The target was a nicotinamidase-related amidase from unclassified Lachnospiraceae.

Target sequence: MNILLIIDMQQTYFSKDWYDFTLIAKINHRIDEILAAGGLVIYVKNVAKHNGEPYISDFVEGLKVVGDNIFLKHAADAFTTPELDAFLKAQGVTSIEVVGIDGNVCVYKTALGAGKAGYEVRYNMDCIGTKGKEIKEKTLLGLQEAGIQI

Starting nanobody, numbered sequentially along the chain: QVQLQESGGGLVQAGGSLTLSCAVSGLTSSTNFLGWFRQAPGKEREFVAAIGVFDGSTYYTDSVKGRFTISRDNAKNTVFLQMNSLKPEDTAVYYCAAALFGFPGTLPDEDAYDYWGQGTQVTVSS

Computed backbone of the complex, before any changes:
């Protein structure tokens, strides 16, 4: 079963000039491919803080939201959310594709966390955004050392 | 939007003390952490300390624990780094930085910080 894990594609991160909006179309296309293959699409929203209080921004405008598989995270690594791993295990999932933002932070840490949780992981660079810059060399080295497919 | 300006650097003898200041403007409701990094000649920039803007929690790299103290004056939007028992190994350019959506686990990672000051030189003579 093909699993697409979409990280932090939320409006609050796109209200700044950090990320290219063409990323939304690339992820939407990948969503369509996953659904056509009979796969599952899973979303993770970051719980930020505004003035010290929890804040959950809506998904960025234009992102396709398919189904109700939405999980919340309170750290960079989405696998610190035990409900996510439990859901994937219950579906018999053994491999996942990680996309979204930021490729040097939350997506990177989530890919490492998924590898440690025992999944075969693909870090799909075409569907990953970074703040104003490319994915850093140290990020790519860390993924390679962890055996994560780029 | 967030602007950071360091001051207080200089030349100090080993065993001495120095206080760095960082004037911060443009804080937002999403600015969760303020921190200090340093870069010695020929080395990569490394984490020194961070403070949570809303809860006052503090974090330090191991090599400065017990010698350095990060603090904040909320009324003046100023972050301080009190450096005691300075060693020649502490010689570096010190940078103030802000993380808008940072997490405690990412505080040592410079990529988690969104805004940076221009740096202030600290030189510890042997």
């Amino acid at each position: 079963m093909n699993i697409l894990l979409i990280i932090d594609m939320q409006q609050t991160y796109f209200s700044k000039d950090w990320y290219d909006f063409t990323l939304i179309a690339k992820i939407n296309h990948r969503i369509d491919e996953i659904l056509a293959a009979g796969g599952l699409v899973i979303y993770v929203k970051n719980v930020a803080k505004h003035n010290g209080e929890p804040y959950i921004s809506d998904f960025v405008e234009g992102l396709k939201v398919v189904g109700d598989n939405i999980f919340l995270k309170h750290a960079a690594d989405a696998f610190t959310t035990p409900e996510l791993d439990a859901f994937l295990k219950a579906q018999g999932v053994t491999s996942i594709e990680v996309v979204g933002i930021d490729g040097n932070v939350c997506v990177y840490k989530t890919a490492l966390g998924a590898g440690k949780a025992g999944y075969e992981v693909r870090y799909n660079m075409d569907c990953i955004g970074t703040k104003g810059k490319e994915i850093k060399e140290k990020t790519l080295l860390g993924l390679q050392e962890a055996g994560i497919q780029i | 939007q967030v602007q950071l300006q360091e001051s207080g650097g200089g030349l100090v003898q080993a065993g001495g003390s120095l206080t760095l200041s960082c004037a911060v403007s443009g804080l937002t409701s999403s600015t969760n952490f303020l921190g200090w990094f340093r870069q010695a000649p020929g080395k990569e920039r490394e984490f020194v300390a961070a403070i949570g803007v809303f809860d006052g929690s503090t974090y330090y790299t191991d090599s400065v624990k017990g010698r350095f103290t990060i603090s904040r004056d909320n009324a003046k939007n100023t972050v301080f780094l009190q450096m005691n028992s300075l060693k020649p190994e502490d010689t570096a350019v010190y940078y103030c930085a802000a993380a808008l959506f940072g997490f405690p686990g990412t505080l040592p990672d410079e990529d988690a910080y969104d805004y940076w000051g221009q740096g202030t030189q600290v030189t510890v003579s042997s």

All structures and binding changes were computational predictions, not measurements.

Once F54M and L100H were in the nanobody, predicted affinity was far lower. In the starting design, F54 in CDR2 had rested against target N51 and G52, and L100 in CDR3 against target W18. The mutant could not be placed reliably on the target. A polar histidine may have suited the tryptophan surface less well than leucine, but the two replacements could not be separated, and the starting design remained the parent.

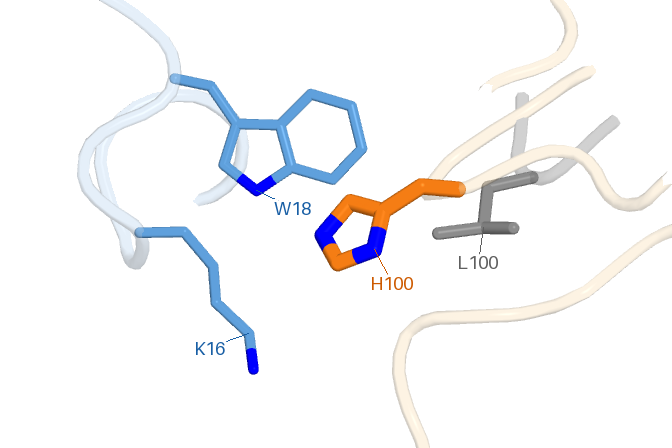
L100H near target K16 and W18, with the old side chain in gray, the new one in orange and target residues in blue. Here and below, any dashes link polar atoms that lie close in one sampled model; the text goes by what most predictions agree on, which may be fewer bonds.

With S30F and D114Y, modelled binding deteriorated sharply relative to the parent. S30 in CDR1 had hydrogen-bonded to target H50, while D114 in CDR3 had touched target W18 and formed a salt bridge with target K131. The replacements removed a hydroxyl and a charge, respectively, but without a dependable pose the cause remained open.

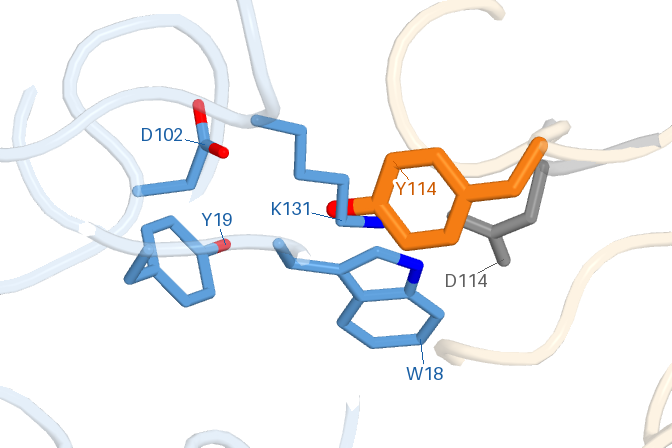
D114Y with target W18, Y19, D102 and K131, the mutant overlaid on the parent's pose.

In the S30Y/F54V/D111T mutant, the predicted hold on the target was much weaker. Besides changing the residues that met target H50, N51 and G52, it removed a CDR3 carboxylate that had paired with target K136 and K138. Threonine cannot form such salt bridges, which may have contributed, although no credible binding geometry emerged.

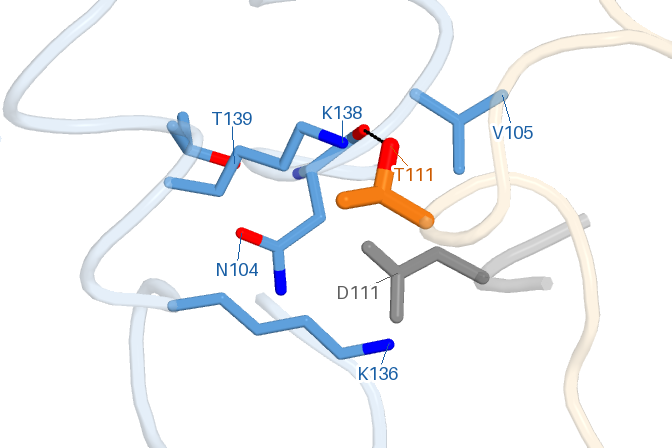
D111T near target N104, K136 and K138.

Our calculations indicated that D109E with D114Y strongly disfavored complex formation. The parent's D109 in CDR3 had paired with target K138, and its D114 with target K131. Glutamate kept the charge on a longer side chain, whereas tyrosine gave it up. The mutant's position was too uncertain to show which change mattered.

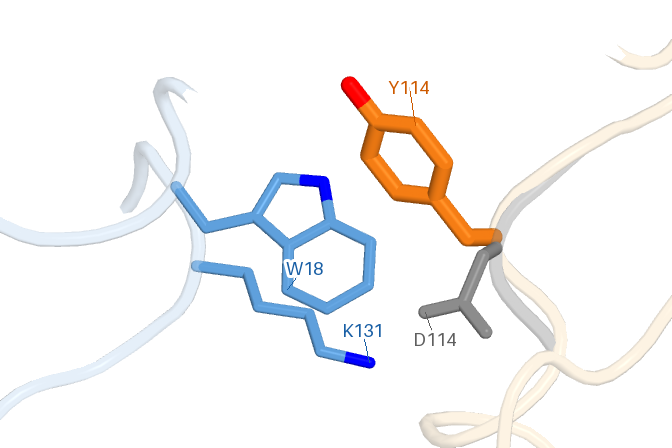
D114Y beside target W18 and K131, the mutant superimposed on the parent's pose.

Judged against the parent, S30E with D114S conferred improved predicted binding. E30 traded the hydrogen bond to target H50 for packing against it and reached target K16 to form a salt bridge. S114 stayed against target W18 and hydrogen-bonded to K131, suggesting that a charge was dispensable there. Elsewhere, binder F101 gained contact with target K16, and binder D111 gained a backbone hydrogen bond to target K131 while losing its salt bridge to K138. This mutant became the parent.

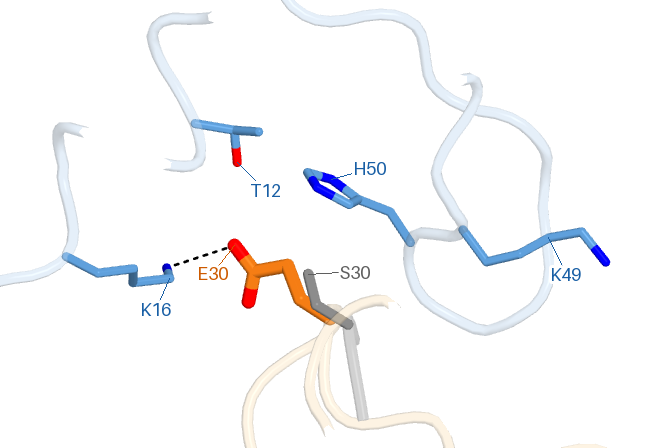
S30E near target T12, K16, K49 and H50.

Once S29M and L100Y were introduced, computed affinity fell. M29 in CDR1 preserved the serine's contacts with target H50 and N51, including the backbone hydrogen bond to N51. Y100, like the leucine, lay against target K16 and W18. The larger side chains thus found no new partners, and binder F101 lost touch with target K16, but these small differences did not clearly explain the decline. The parent was retained.

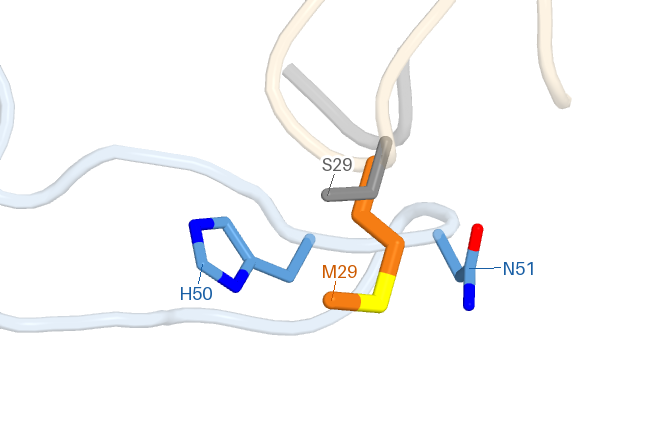
S29M beside target H50 and N51.

With F54I, T106F and S114Y, predicted binding improved over the parent. The pose shifted, and I54 only grazed target K49, H50 and N51. In CDR3, where T106 had just brushed target A76, F106 lay against target V105 and K109. Y114 nestled among target Y13, W18, Y19 and K131, hydrogen-bonding to Y19 and making a backbone hydrogen bond with W18. Binder S29 and E30 both reached target Y55, although their respective bonds to target N51 and K16 were lost.

Burial of the new aromatic rings plausibly outweighed those losses. Tyrosine at 114 had also appeared in two poorly performing mutants, so its value probably depended on the accompanying residues. All three replacements were carried forward.

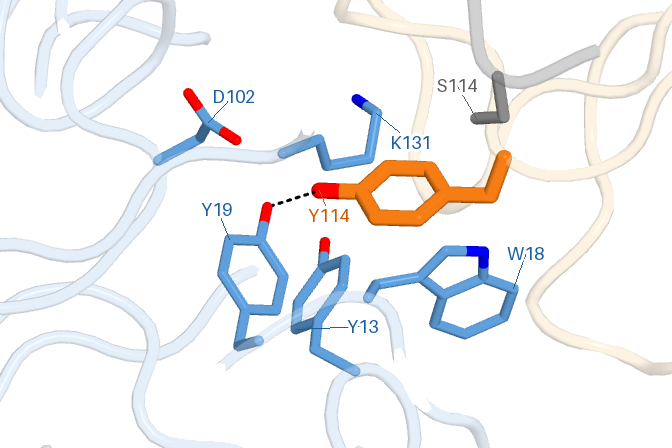
S114Y among target Y13, W18, Y19, D102 and K131.

In the F101H/D111W mutant, the modelled grip on the target was far weaker. F101 in CDR3 had occupied a site formed by target T12, Y13, N46, A48 and Y55. In a shifted pose, H101 retained only Y13 and N46, with a hydrogen bond to Y13. W111 spread across target Y13, W18, D102, V105 and K131 and hydrogen-bonded to Y19, but forfeited the aspartate's salt bridge with K136. The added contact apparently could not make up for the lost phenyl ring, the lost charge, or both.

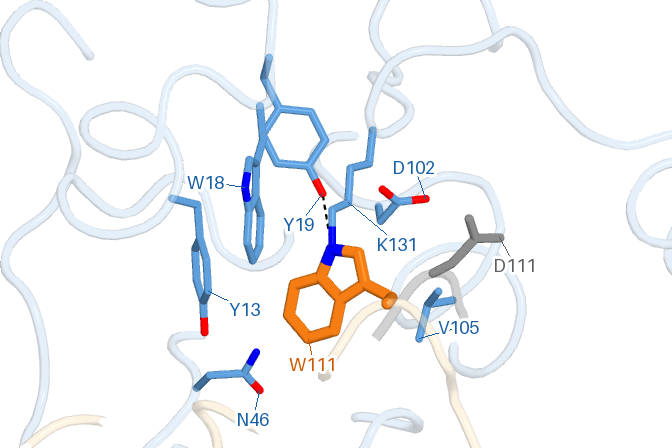
D111W among target Y13, W18, Y19, D102, V105 and K131.

Our calculations indicated that F101V with D111A heavily disfavored association. V101 made no lasting contact with the target, and A111 merely skimmed target N104 and V105, without the bonds to K131 and K136. As the pose moved, binder F103 left target A75 and A76. New contacts, from binder N32 to target K49 and binder E44 to target K138, seemed insufficient to replace this CDR3 anchoring.

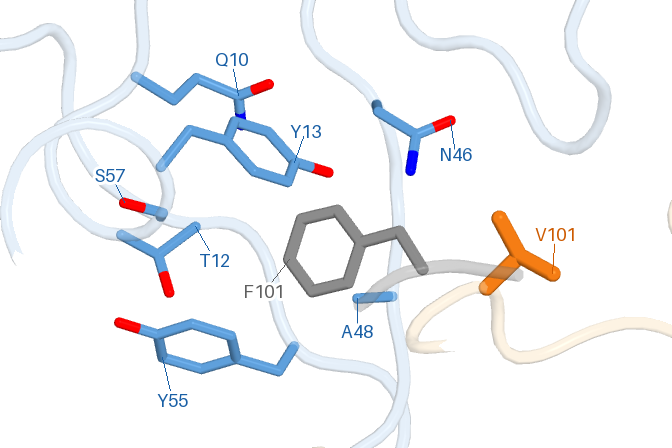
F101V near target T12, Y13, N46, A48 and Y55.

Judged against the parent, E30S, F106V and Y114D together conferred greatly diminished predicted binding. No reliable pose was obtained. The parent's E30 had hydrogen-bonded to target T12 and touched Y55, its F106 had covered target V105 and K109, and its Y114 had lain in the aromatic patch around target W18. Shortening all three probably removed too much buried surface.

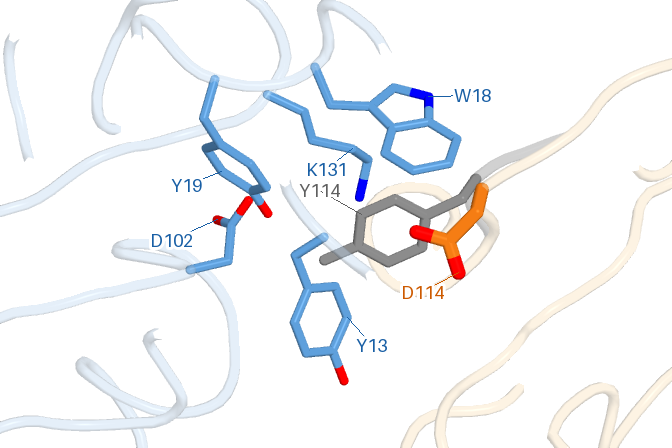
Y114D with target Y13, W18, Y19 and K131, the mutant overlaid on the parent's pose.

Once E30S, F101W and Y114D were in the sequence, expected affinity dropped steeply. The starting residues returned at 30 and 114, while a larger ring replaced the phenylalanine beside target Y13 and Y55. Crowding was possible, but the complex was poorly defined, and the other two replacements were shared with the preceding mutant, so tryptophan could not be singled out.

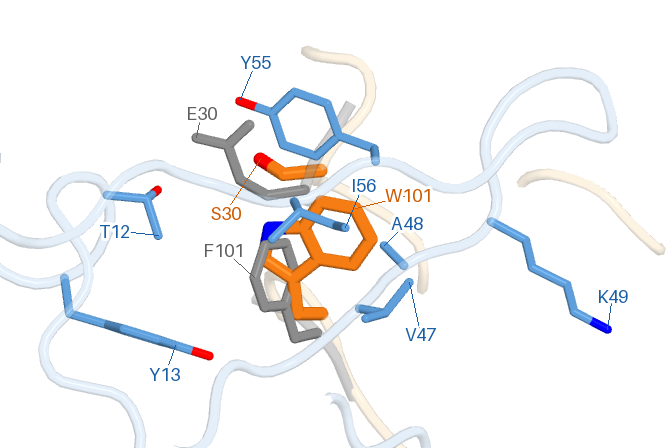
F101W and E30S near target T12, Y13, A48 and Y55, the mutant placed on the parent's pose.

With I54V and Y115F, computed binding deteriorated markedly. V54 touched target N51, where isoleucine had made only glancing contact. At the end of CDR3, F115 kept the tyrosine's contact with target W18 but not with K16. Binder E30 also lost packing against target T12, and binder L100 against target Y13. These modest changes did not readily account for so large a loss.

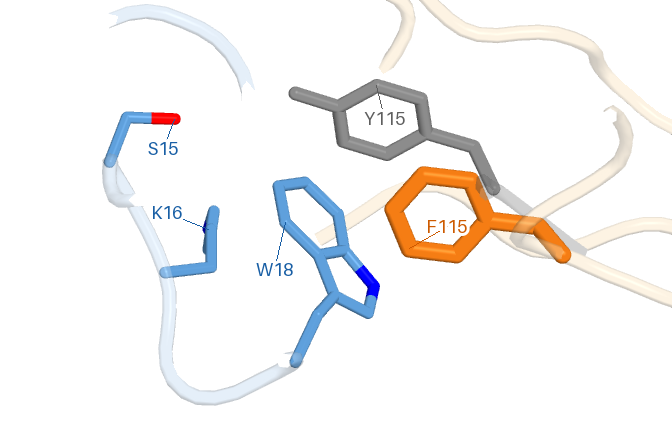
Y115F near target S15, K16 and W18.

In the E30D/F103L mutant, the predicted hold on the target was much weaker. Aspartate may have been too short to reach target T12, and leucine lacked the flat ring that F103 in CDR3 had laid against target H74, A75 and A76. Neither explanation could be checked, because the mutant had no trustworthy pose.

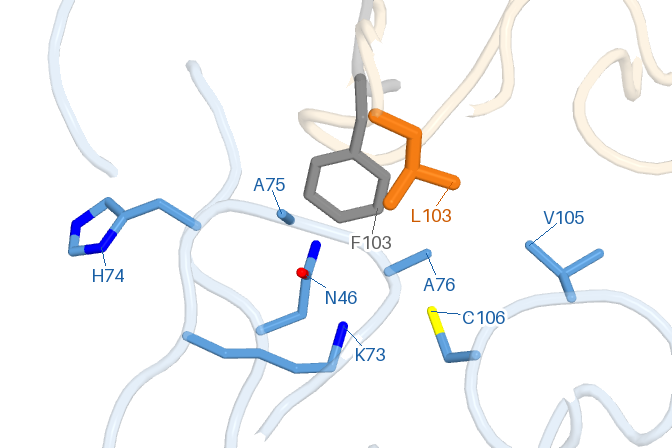
F103L near target H74, A75 and A76.

Our calculations indicated that F101L with Y114I strongly disfavored complex formation. Both replacements kept nonpolar bulk but removed a ring that had contacted target Y13 and its neighbors. The pose was again unresolved, though the result suggested that hydrophobicity alone was not enough at one or both positions.

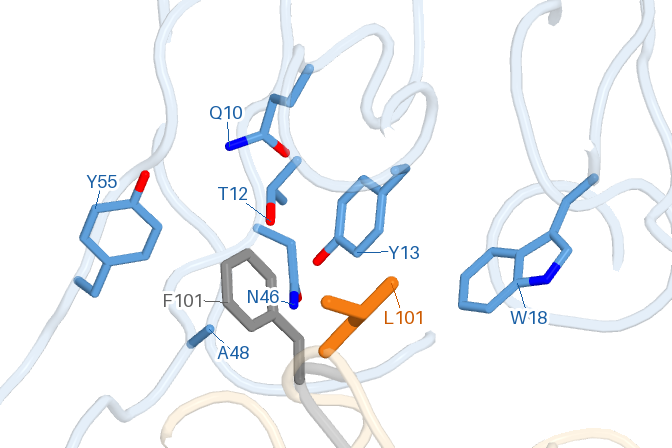
F101L near target T12, Y13, W18 and Y55.

Judged against the parent, S29H with Y114F conferred improved predicted binding. H29 kept the serine's contacts with target H50 and Y55 and added a hydrogen bond to H50. F114 lost the hydrogen bond to target Y19 but preserved the ring packing and the backbone bond to W18, suggesting that the hydroxyl was expendable. Binder F101 exchanged target T12 and N46 for I101 and V105, a more nonpolar setting. Both replacements were kept.

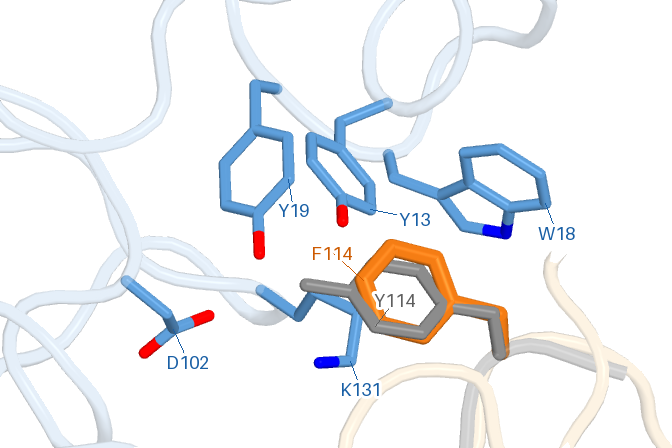
Y114F among target Y13, W18, Y19, D102 and K131.

This mutant was the best overall. Carrying S29H, S30E, F54I, T106F and D114F, it had a confidently modelled interface and was predicted to bind far better than the starting design.

Final sequence: QVQLQESGGGLVQAGGSLTLSCAVSGLTHETNFLGWFRQAPGKEREFVAAIGVIDGSTYYTDSVKGRFTISRDNAKNTVFLQMNSLKPEDTAVYYCAAALFGFPGFLPDEDAYFYWGQGTQVTVSS

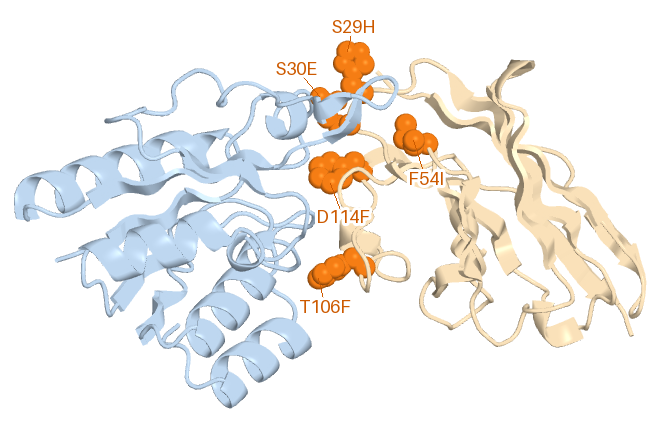
The final complex, with the target in pale blue, the nanobody in pale orange and side chains that differ from the start as orange spheres.

Overall, the predictions favored an aromatic CDR3: F101 against target Y13, I101, V105 and C106; F103 against target A75 and A76; F106 against target V105 and K109; and phenylalanine or tyrosine at 114 among target Y13, W18 and Y19. Binder L100 and Y115 flanked this patch, while the carboxylates of binder D109 and D111 paired with target K136. In CDR1, the favored side chains were polar and long enough to hydrogen-bond, H29 with target H50 and E30 with target T12.

Because replacements were always made in combination, individual contributions remained inferences. Even so, the predictions argued against replacing binder F101 or F103, removing the charge at 111, enlarging L100, shortening E30, or exchanging the ring at 114 for an acidic or aliphatic side chain.